# Editing a nanobody against a Knr4/Smi1-like protein

The target is a Knr4/Smi1-like domain-containing protein from Gammaproteobacteria, possibly one domain of a longer chain.

Target sequence: MNIDEFNSVFDKVKSAKPLWLEGEMDPKASDEAISDVESKLGVKFPSQFVEFVQSFGAGYFGFTNVFSVSSSSEWYFLDVLKQFSFPENFIPVSDDETGGYFGFLVKENMCSGAVYYWHSSEGVEPKLKYESFYDYLVEVALKK

The binder is a 112-residue nanobody.

Starting sequence: EVQLVESGGGLVQAGGSLRLSCVASGITVSNSLLAWYRQPPGNERDWVATIFDGQTYYADSVKGRFTVSRDNAKNTLYLQMNSLEPEDTATYYCWDDFNEIWGQGTLVTVSS

Predicted starting complex, target first:
């Protein structure tokens, strides 16, 4: 789905279930904050992730968390990546609180737009779960 | 420059089969995360199938009927569509996920 479709779903959920979206999100990301994290990770984030963090911020969002490019965030990418060992070809962007992570595949510094799932306890390669980041957010964060 | 060029669309009767092709340049299909999408007339673009690193994934609506594959020597992605239904009528697009590049599309019309 695209940003217009995502915004339509978000507005419906916010109107119908405002308490699901009551939590404080991180500040909207600047171009500079995004570029800084991309440079330090050696990746380019997919367009929908960039659009999301610029328009909504990151951190707590509905029934999930989204890792942040803001160095002040509880969920700052560089802090999260230091704490755990992830597959070399995988950048996590959220956890499911069971040792599993949703994220992007990485190939030659490019991130996938499709969202993969990897579980730390199984050592299995990441597997495709959602076709795009907005599809992931709608299903998991917004329960649609 | 990355380019994806779809072909093989046309008119087919329900129950028929069709094979779509997506010829790539500027990338190597064997190392790419590639997908087929379709846009039915007056509707949103829907995911159909994905292939990466020997793994294939299908939307429930096409599982068992459609097969995604590639020919590395021809740098070409294929979609084999069997048991076609009128609901499969759409413009079909090839998508390079890493580079975020669409092809131009090829129209498939399934008549009842």
């Amino acid at each position: 789905m695209n940003i217009d479709e995502f915004n339509s779903v978000f507005d419906k959920v916010k109107s119908a279930k405002p308490l699901w979206l009551e939590g404080e999100m991180d500040p909207k990301a600047s171009d500079e904050a995004i570029s800084d994290v991309e440079s330090k990770l050696g990746v380019k984030f997919p367009s929908q992730f960039v659009e999301f963090v610029q328009s909504f911020g990151a951190g707590y969002f509905g029934f999930t968390n989204v890792f942040s490019v803001s160095s002040s965030s509880e969920w700052y990418f560089l802090d999260v990546l230091k704490q755990f060992s992830f597959p070399e070809n995988f950048i996590p962007v959220s956890d499911d609180e069971t040792g599993g992570y949703f994220g992007f595949l990485v190939k030659e510094n490019m991130c996938s737009g499709a969202v993969y799932y990897w579980h730390s306890s199984e050592g299995v390669e990441p597997k495709l779960k959602y076709e795009s980041f907005y599809d992931y957010l709608v299903e998991v964060a917004l329960k649609k | 420059e990355v380019q994806l060029v779809e072909s093989g669309g046309g008119l087919v009767q329900a129950g028929g089969s069709l094979r779509l092709s997506c010829v790539a340049s500027g990338i190597t299909v064997s190392n790419s995360l590639l997908a087929w999408y379709r846009q039915p007339p007056g509707n949103e673009r829907d995911w159909v199938a994905t292939i990466f690193d020997g793994q294939t994934y299908y939307a429930d609506s096409v599982k068992g009927r459609f097969t995604v594959s590639r020919d590395n020597a021809k740098n070409t992605l294929y979609l084999q569509m069997n048991s076609l239904e009128p609901e499969d009528t759409a413009t079909y697009y090839c998508w390079d996920d890493f580079n975020e590049i669409w092809g131009q599309g090829t129209l498939v019309t399934v008549s009842s």

Residues are numbered sequentially along each chain, not by an antibody scheme. The site is mostly loops, including the target's Val106 and Lys107, Met110 through Ala114, Pro126 through Leu128, and Glu131. Strands contribute Leu105 and Tyr116, and helices add Glu5 and Ser47.

All structures and binding effects here are computed predictions, not experimental measurements. A script chooses the edits, and each variant is built on and compared with the best design so far.

1. Asn31Gln/Tyr57Leu brings a large predicted loss, so the starting design stays. Before the edits, Asn31 in CDR1 grazes the target's Lys107, and Tyr57 in CDR2 rests against its Leu128. Leucine gives up the ring and hydroxyl, which may matter, but the variant has no reliable pose to show which edit hurts.

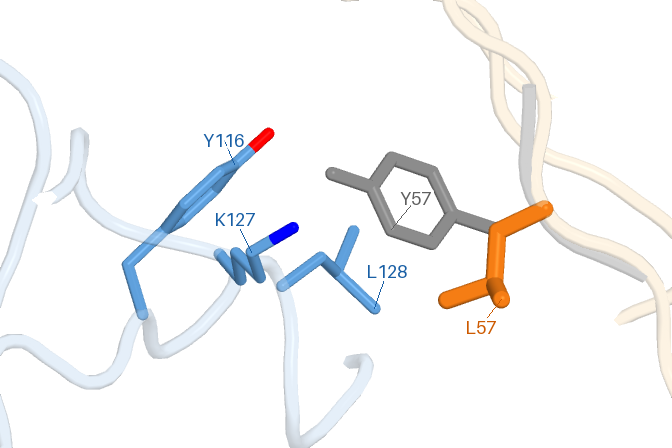
Tyr57Leu, overlaid on the earlier pose near target Tyr116, Lys127 and Leu128, with the old side chain gray, the new one orange and target residues blue. In every panel, a dashed line is a polar contact in that particular model; the text counts only contacts that most of the models share.

2. With Asn31Asp/Asn99Arg, computed binding goes up, and this becomes the best design so far. Two glancing contacts fill out: Asp31 settles against the target's Lys107, and Arg99 in CDR3 against its Met110. A negative charge plausibly suits the lysine, while arginine's long stem offers methionine more surface. Either edit could carry the gain.

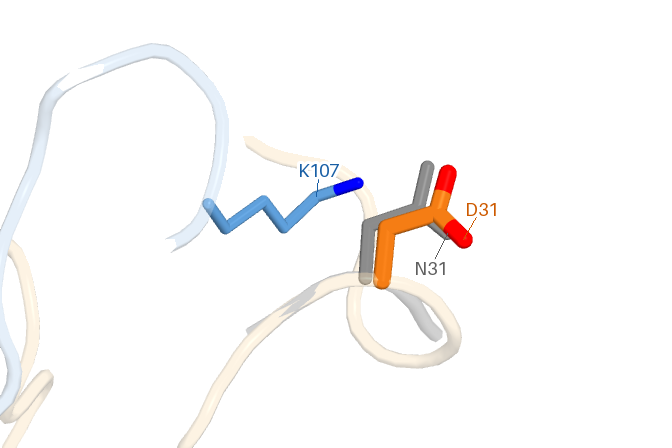
Asn31Asp beside target Lys107.

3. Asp53Arg/Thr56Ile is disfavored by the calculation and is set aside. In CDR2, replacing Asp53 removes a like charge near the target's Glu125, but neither new side chain holds a lasting contact. Elsewhere, the binder's Arg99 comes close to the target's Lys107, also positive. That repulsion may contribute, though the contacts explain little.

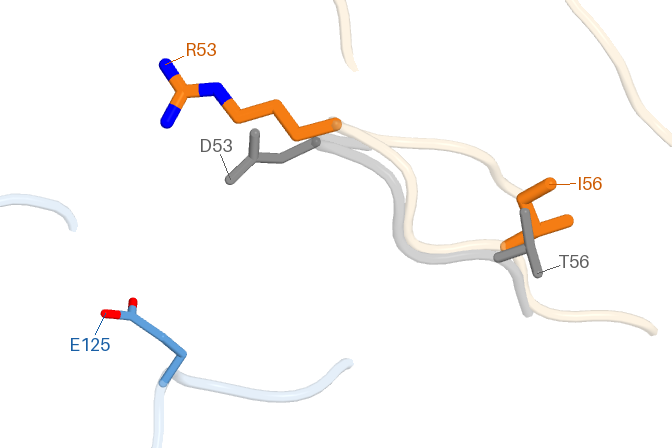
Asp53Arg and Thr56Ile, shown with target Glu125.

4. Phe52Tyr/Gly54Ser/Thr56Ile/Tyr57Thr is predicted to bind more tightly, and all four CDR2 edits carry forward. Tyr52 keeps the ring against the target's Leu105 and also reaches Lys107. Thr57 trades tyrosine's packing and backbone hydrogen bond at Leu128 for contact with Pro126 and Lys127. Ser54 and Ile56 stay clear of the target.

   The wider interface shifts too: the binder's Asp31 now forms a salt bridge with Lys107, and its framework Tyr37 and Trp47 meet Glu131 and Lys127, respectively. The gain may reflect this reseating, and no single edit can be credited.

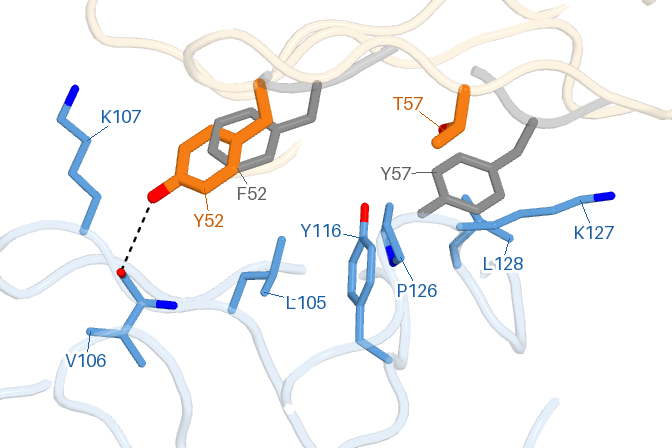
Phe52Tyr and Tyr57Thr with target Leu105 to Lys107, Tyr116 and Pro126 to Leu128.

5. For Asp31Phe/Leu33Thr/Phe98Ile/Glu100Gly, the predicted effect is strongly negative, and variant 4 stays. No dependable pose emerges. The edits remove the charge paired with the target's Lys107, shrink a CDR1 contact with Leu105, take away the CDR3 ring lying along Lys107 and Met110 to Ser112, and delete the side chain that hydrogen-bonds to Ser47. Any of these could be costly.

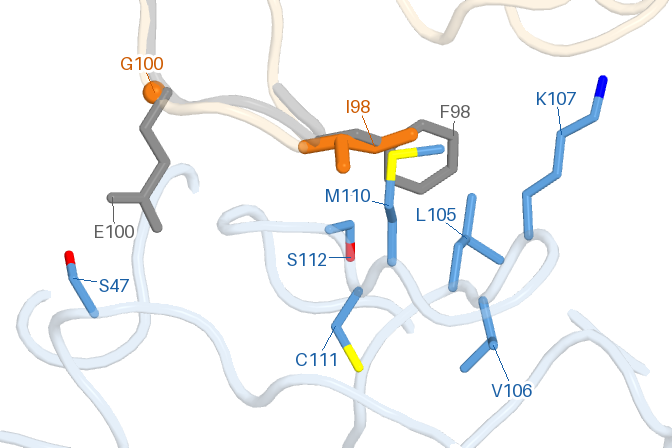
Phe98Ile and Glu100Gly overlaid on the earlier pose, with target Ser47, Leu105 to Lys107 and Met110 to Ser112.

6. Computed binding drops sharply with Asp97Leu/Phe98Glu, which is discarded. In variant 4, Asp97 of CDR3 hydrogen-bonds to the backbone of the target's Gly113 and Ala114, something a leucine side chain cannot do. Glutamate meanwhile puts a charge where Phe98 offers a broad nonpolar face. The variant's placement is uncertain, so these mismatches are inferred.

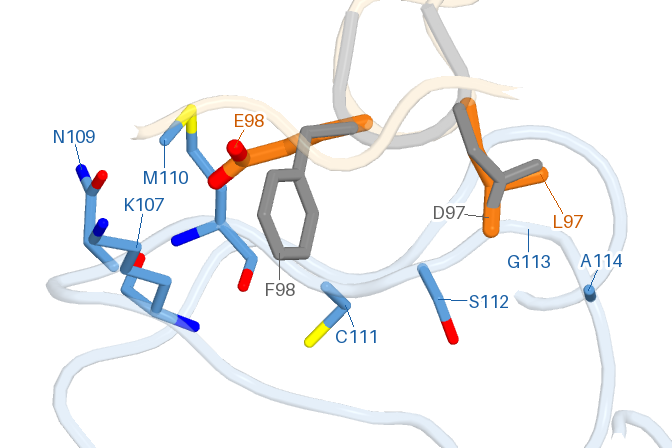
Asp97Leu and Phe98Glu overlaid on the earlier pose, with target Lys107 and Asn109 to Ala114.

7. Thr57Leu/Asp97Tyr is predicted to bind far more weakly and is not kept. Leucine replaces a small polar residue beside the target's Pro126 and Lys127, and tyrosine puts a bulky ring where aspartate meets the Gly113 and Ala114 backbone. Crowding and lost hydrogen bonds are plausible causes, but there is no trustworthy pose to check.

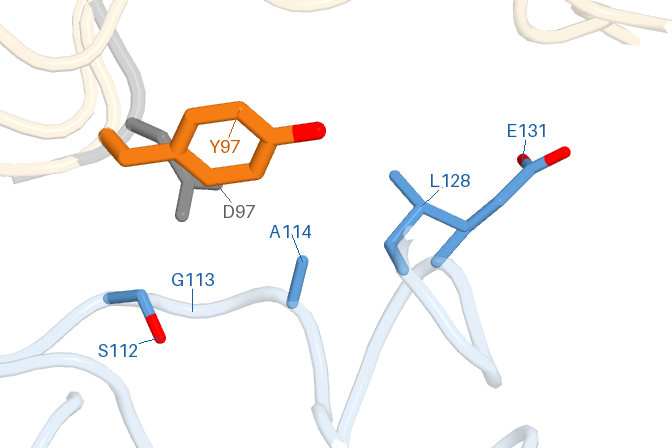
Asp97Tyr overlaid on the earlier pose, with target Ser112 to Ala114, Leu128 and Glu131.

8. The calculation strongly disfavors Gln55Ile/Arg99Thr, leaving variant 4 in place. Gln55 in CDR2 lies against the target's Pro126, whereas Ile55 finds no regular partner. Thr99 only skims Met110, and the binder's Asp31 loses its salt bridge to Lys107. Some contacts return elsewhere, but apparently cannot make up for these shorter, branched side chains.

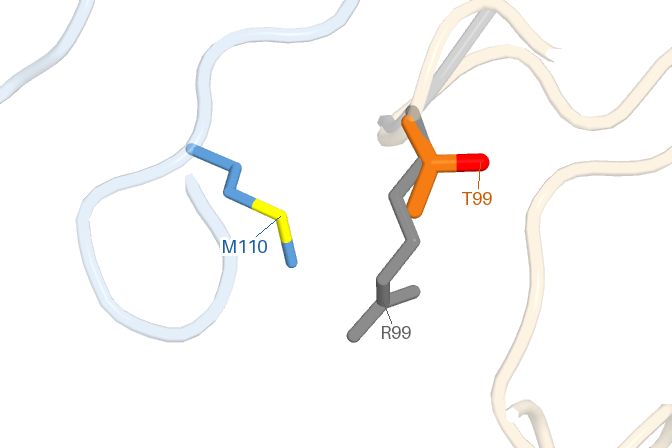
Arg99Thr beside target Met110.

9. Thr50Val/Gln55Val/Phe98Tyr/Arg99Phe gives a large predicted loss and is dropped, with no credible pose. Val50 removes a CDR2 hydroxyl near the target's Tyr116 and Leu128, and Val55 shortens the reach toward Pro126. Tyr98 adds a hydroxyl to a closely surrounded ring, and Phe99 replaces a flexible chain beside Met110. Their effects cannot be separated.

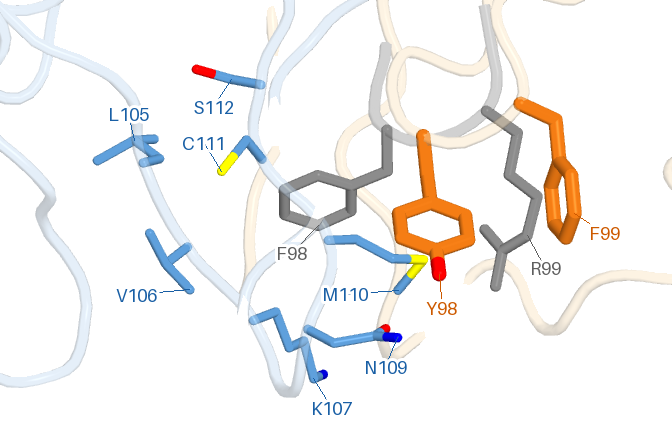
Phe98Tyr and Arg99Phe overlaid on the earlier pose, with target Leu105 to Lys107 and Asn109 to Ser112.

10. With Tyr58Phe/Asp97His, computed binding goes far down, and variant 4 again stays. In CDR2, position 58 loses only a faint touch on the target's Lys127. His97 hydrogen-bonds to Glu131 and, through its own backbone, to Gly113, but aspartate's pair of backbone partners, Gly113 and Ala114, is no longer held as before. The binder's Asp31 also loses its salt bridge. Position 97 seems the likelier cause: new hydrogen bonds need not repay those they displace.

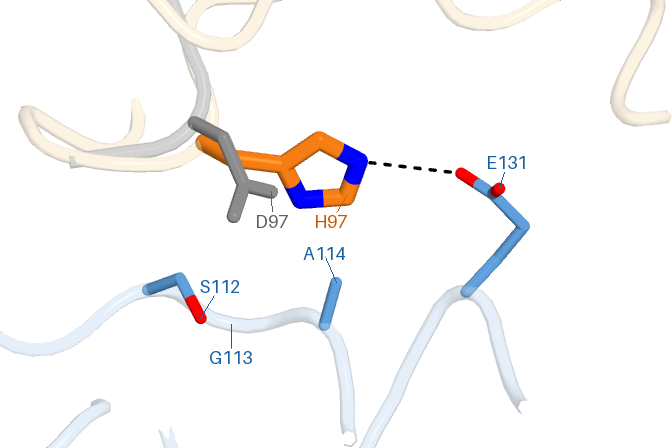
Asp97His with target Ser112 to Ala114 and Glu131.

11. Asp53Arg/Thr57Asp yields a predicted gain and becomes the best design so far. Where threonine only rests against the target, Asp57 forms a salt bridge with Lys127, hydrogen-bonds to the Leu128 backbone and lies against that leucine. The binder's framework Glu44 also gains a hydrogen bond to the target's Asn2. Arg53 has no persistent contact and also appears in the disfavored variant 3, so Asp57 is the more probable source, though it is not tested alone.

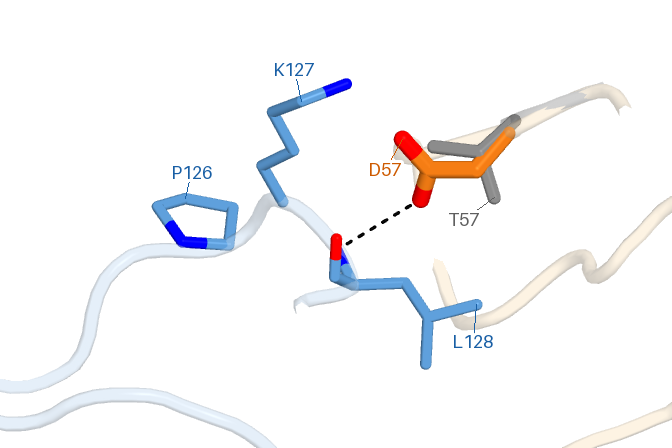
Thr57Asp, with the old binder overlaid on the new pose, beside target Pro126, Lys127 and Leu128.

12. Asp31Leu/Leu33His/Thr50Leu/Asp97Glu is heavily disfavored by the calculation, so variant 11 stays. Leu31 cannot form a salt bridge with the target's Lys107, His33 makes the contact with Tyr116 more polar, and Leu50 adds bulk nearby. Glu97 keeps its charge but may be too long for the Gly113 and Ala114 backbone. Without a reliable pose, these remain hypotheses.

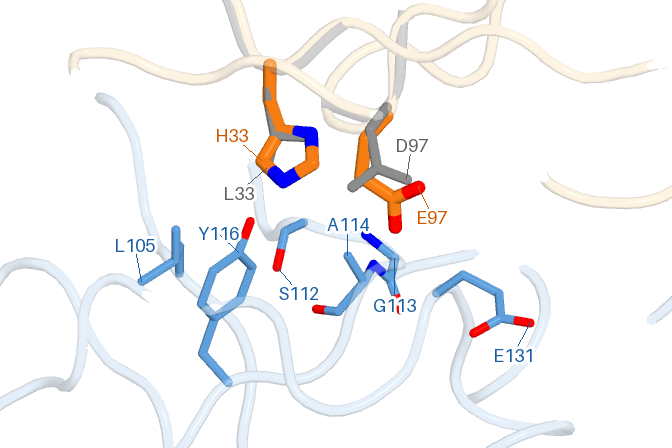
Asp97Glu and Leu33His overlaid on the earlier pose, with target Leu105, Ser112 to Ala114, Tyr116 and Glu131.

13. The predicted effect of Thr50Met/Gln55Trp is steeply negative, and neither edit is kept. Met50 makes fuller contact with the target's Leu128, but Trp55 leaves Pro126 and Lys127 and merely brushes Glu125. The binder's Asp57 loses both its salt bridge and its backbone hydrogen bond, and its Trp47 slips off Leu128. The added bulk appears to disrupt the neighboring contacts.

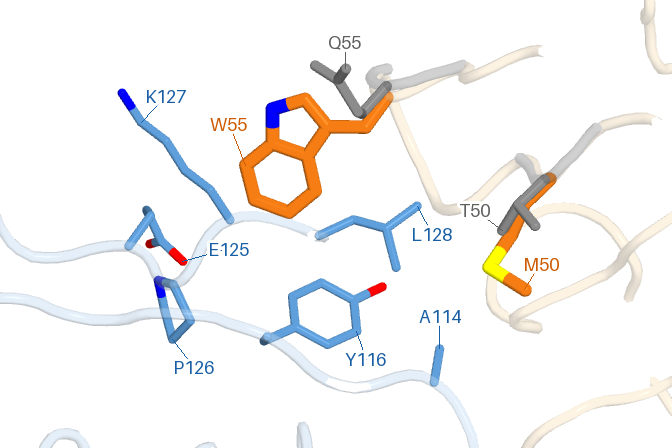
Thr50Met and Gln55Trp with target Ala114, Tyr116 and Glu125 to Leu128.

14. Tyr52Glu/Asp97Gly is predicted to bind much more weakly and is set aside. Glutamate replaces the ring against the target's nonpolar Leu105 with a charge. Glycine leaves no side chain to bond with Gly113 and Ala114, and may loosen CDR3. Both are plausible liabilities, and the variant cannot be placed with confidence.

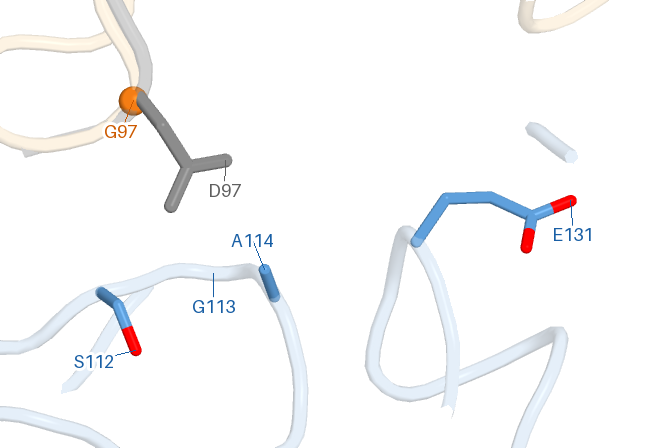
Asp97Gly overlaid on the earlier pose, with target Ser112 to Ala114 and Glu131.

15. Tyr52Phe/Gln55Glu leaves computed binding about the same, and variant 11 stays. Phe52 still rests on the target's Leu105, and Glu55, shaped much like glutamine, still lies along Pro126 and Lys127. Unless the edits cancel, neither the tyrosine hydroxyl nor the added charge matters much.

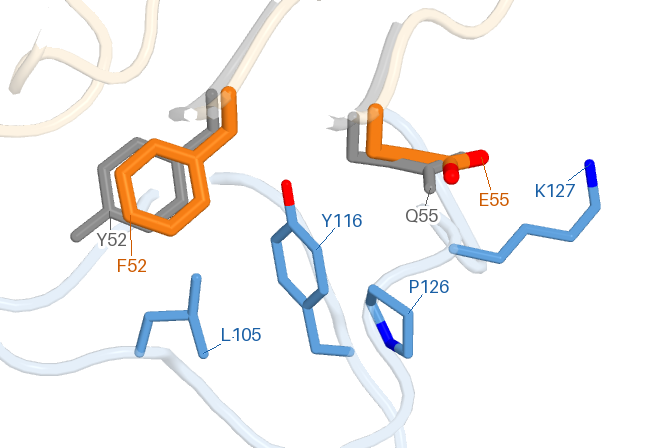
Gln55Glu and Tyr52Phe with target Leu105, Tyr116, Pro126 and Lys127.

The best design overall is variant 11, carrying Asn31Asp/Phe52Tyr/Asp53Arg/Gly54Ser/Thr56Ile/Tyr57Asp/Asn99Arg relative to the start. It is predicted to bind far more tightly than the starting nanobody, and its interface is modelled with confidence.

Final sequence: EVQLVESGGGLVQAGGSLRLSCVASGITVSDSLLAWYRQPPGNERDWVATIYRSQIDYADSVKGRFTVSRDNAKNTLYLQMNSLEPEDTATYYCWDDFREIWGQGTLVTVSS

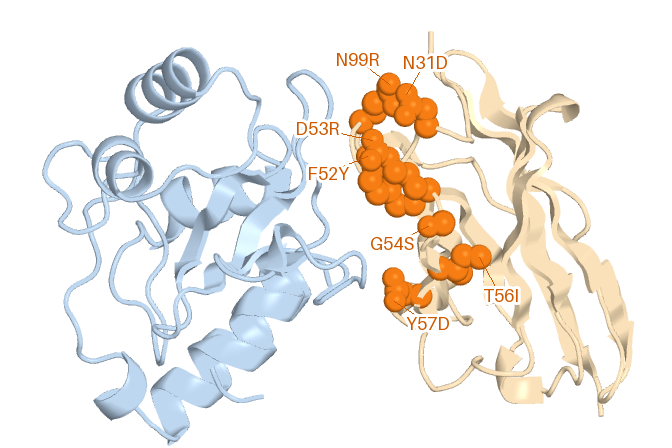
The whole final complex, with the target pale blue, the binder pale orange and side chains that differ from the start as orange spheres.

So what does this target want? Every variant combines edits, so the lessons come from patterns. The predictions favor short acidic side chains at binder positions 31 and 57, facing the target's Lys107 and Lys127. They also favor keeping Asp97 against the Gly113 and Ala114 backbone: every variant replacing it, even with glutamate, shows a large predicted loss.

Around those polar contacts, the predictions favor Phe98 along the target's Leu105 to Lys107 and Met110 to Ser112, either phenylalanine or tyrosine at 52 against Leu105, and glutamine or glutamate at 55 along Pro126 and Lys127. The best design also has Arg99 against Met110, Leu33 against Tyr116, Glu100 bonded to Ser47, and framework Trp47 against Leu128 and Glu131. Binder positions 53, 54 and 56 offer little direct contact.

The calculation disfavors variants that put nonpolar residues at 31 or 55, leucine at 57, nonpolar replacements for Thr50, or a charge in place of the rings at 52 and 98. It favors well-placed charges and hydrogen bonds beside the existing aromatic contacts over added hydrophobic bulk.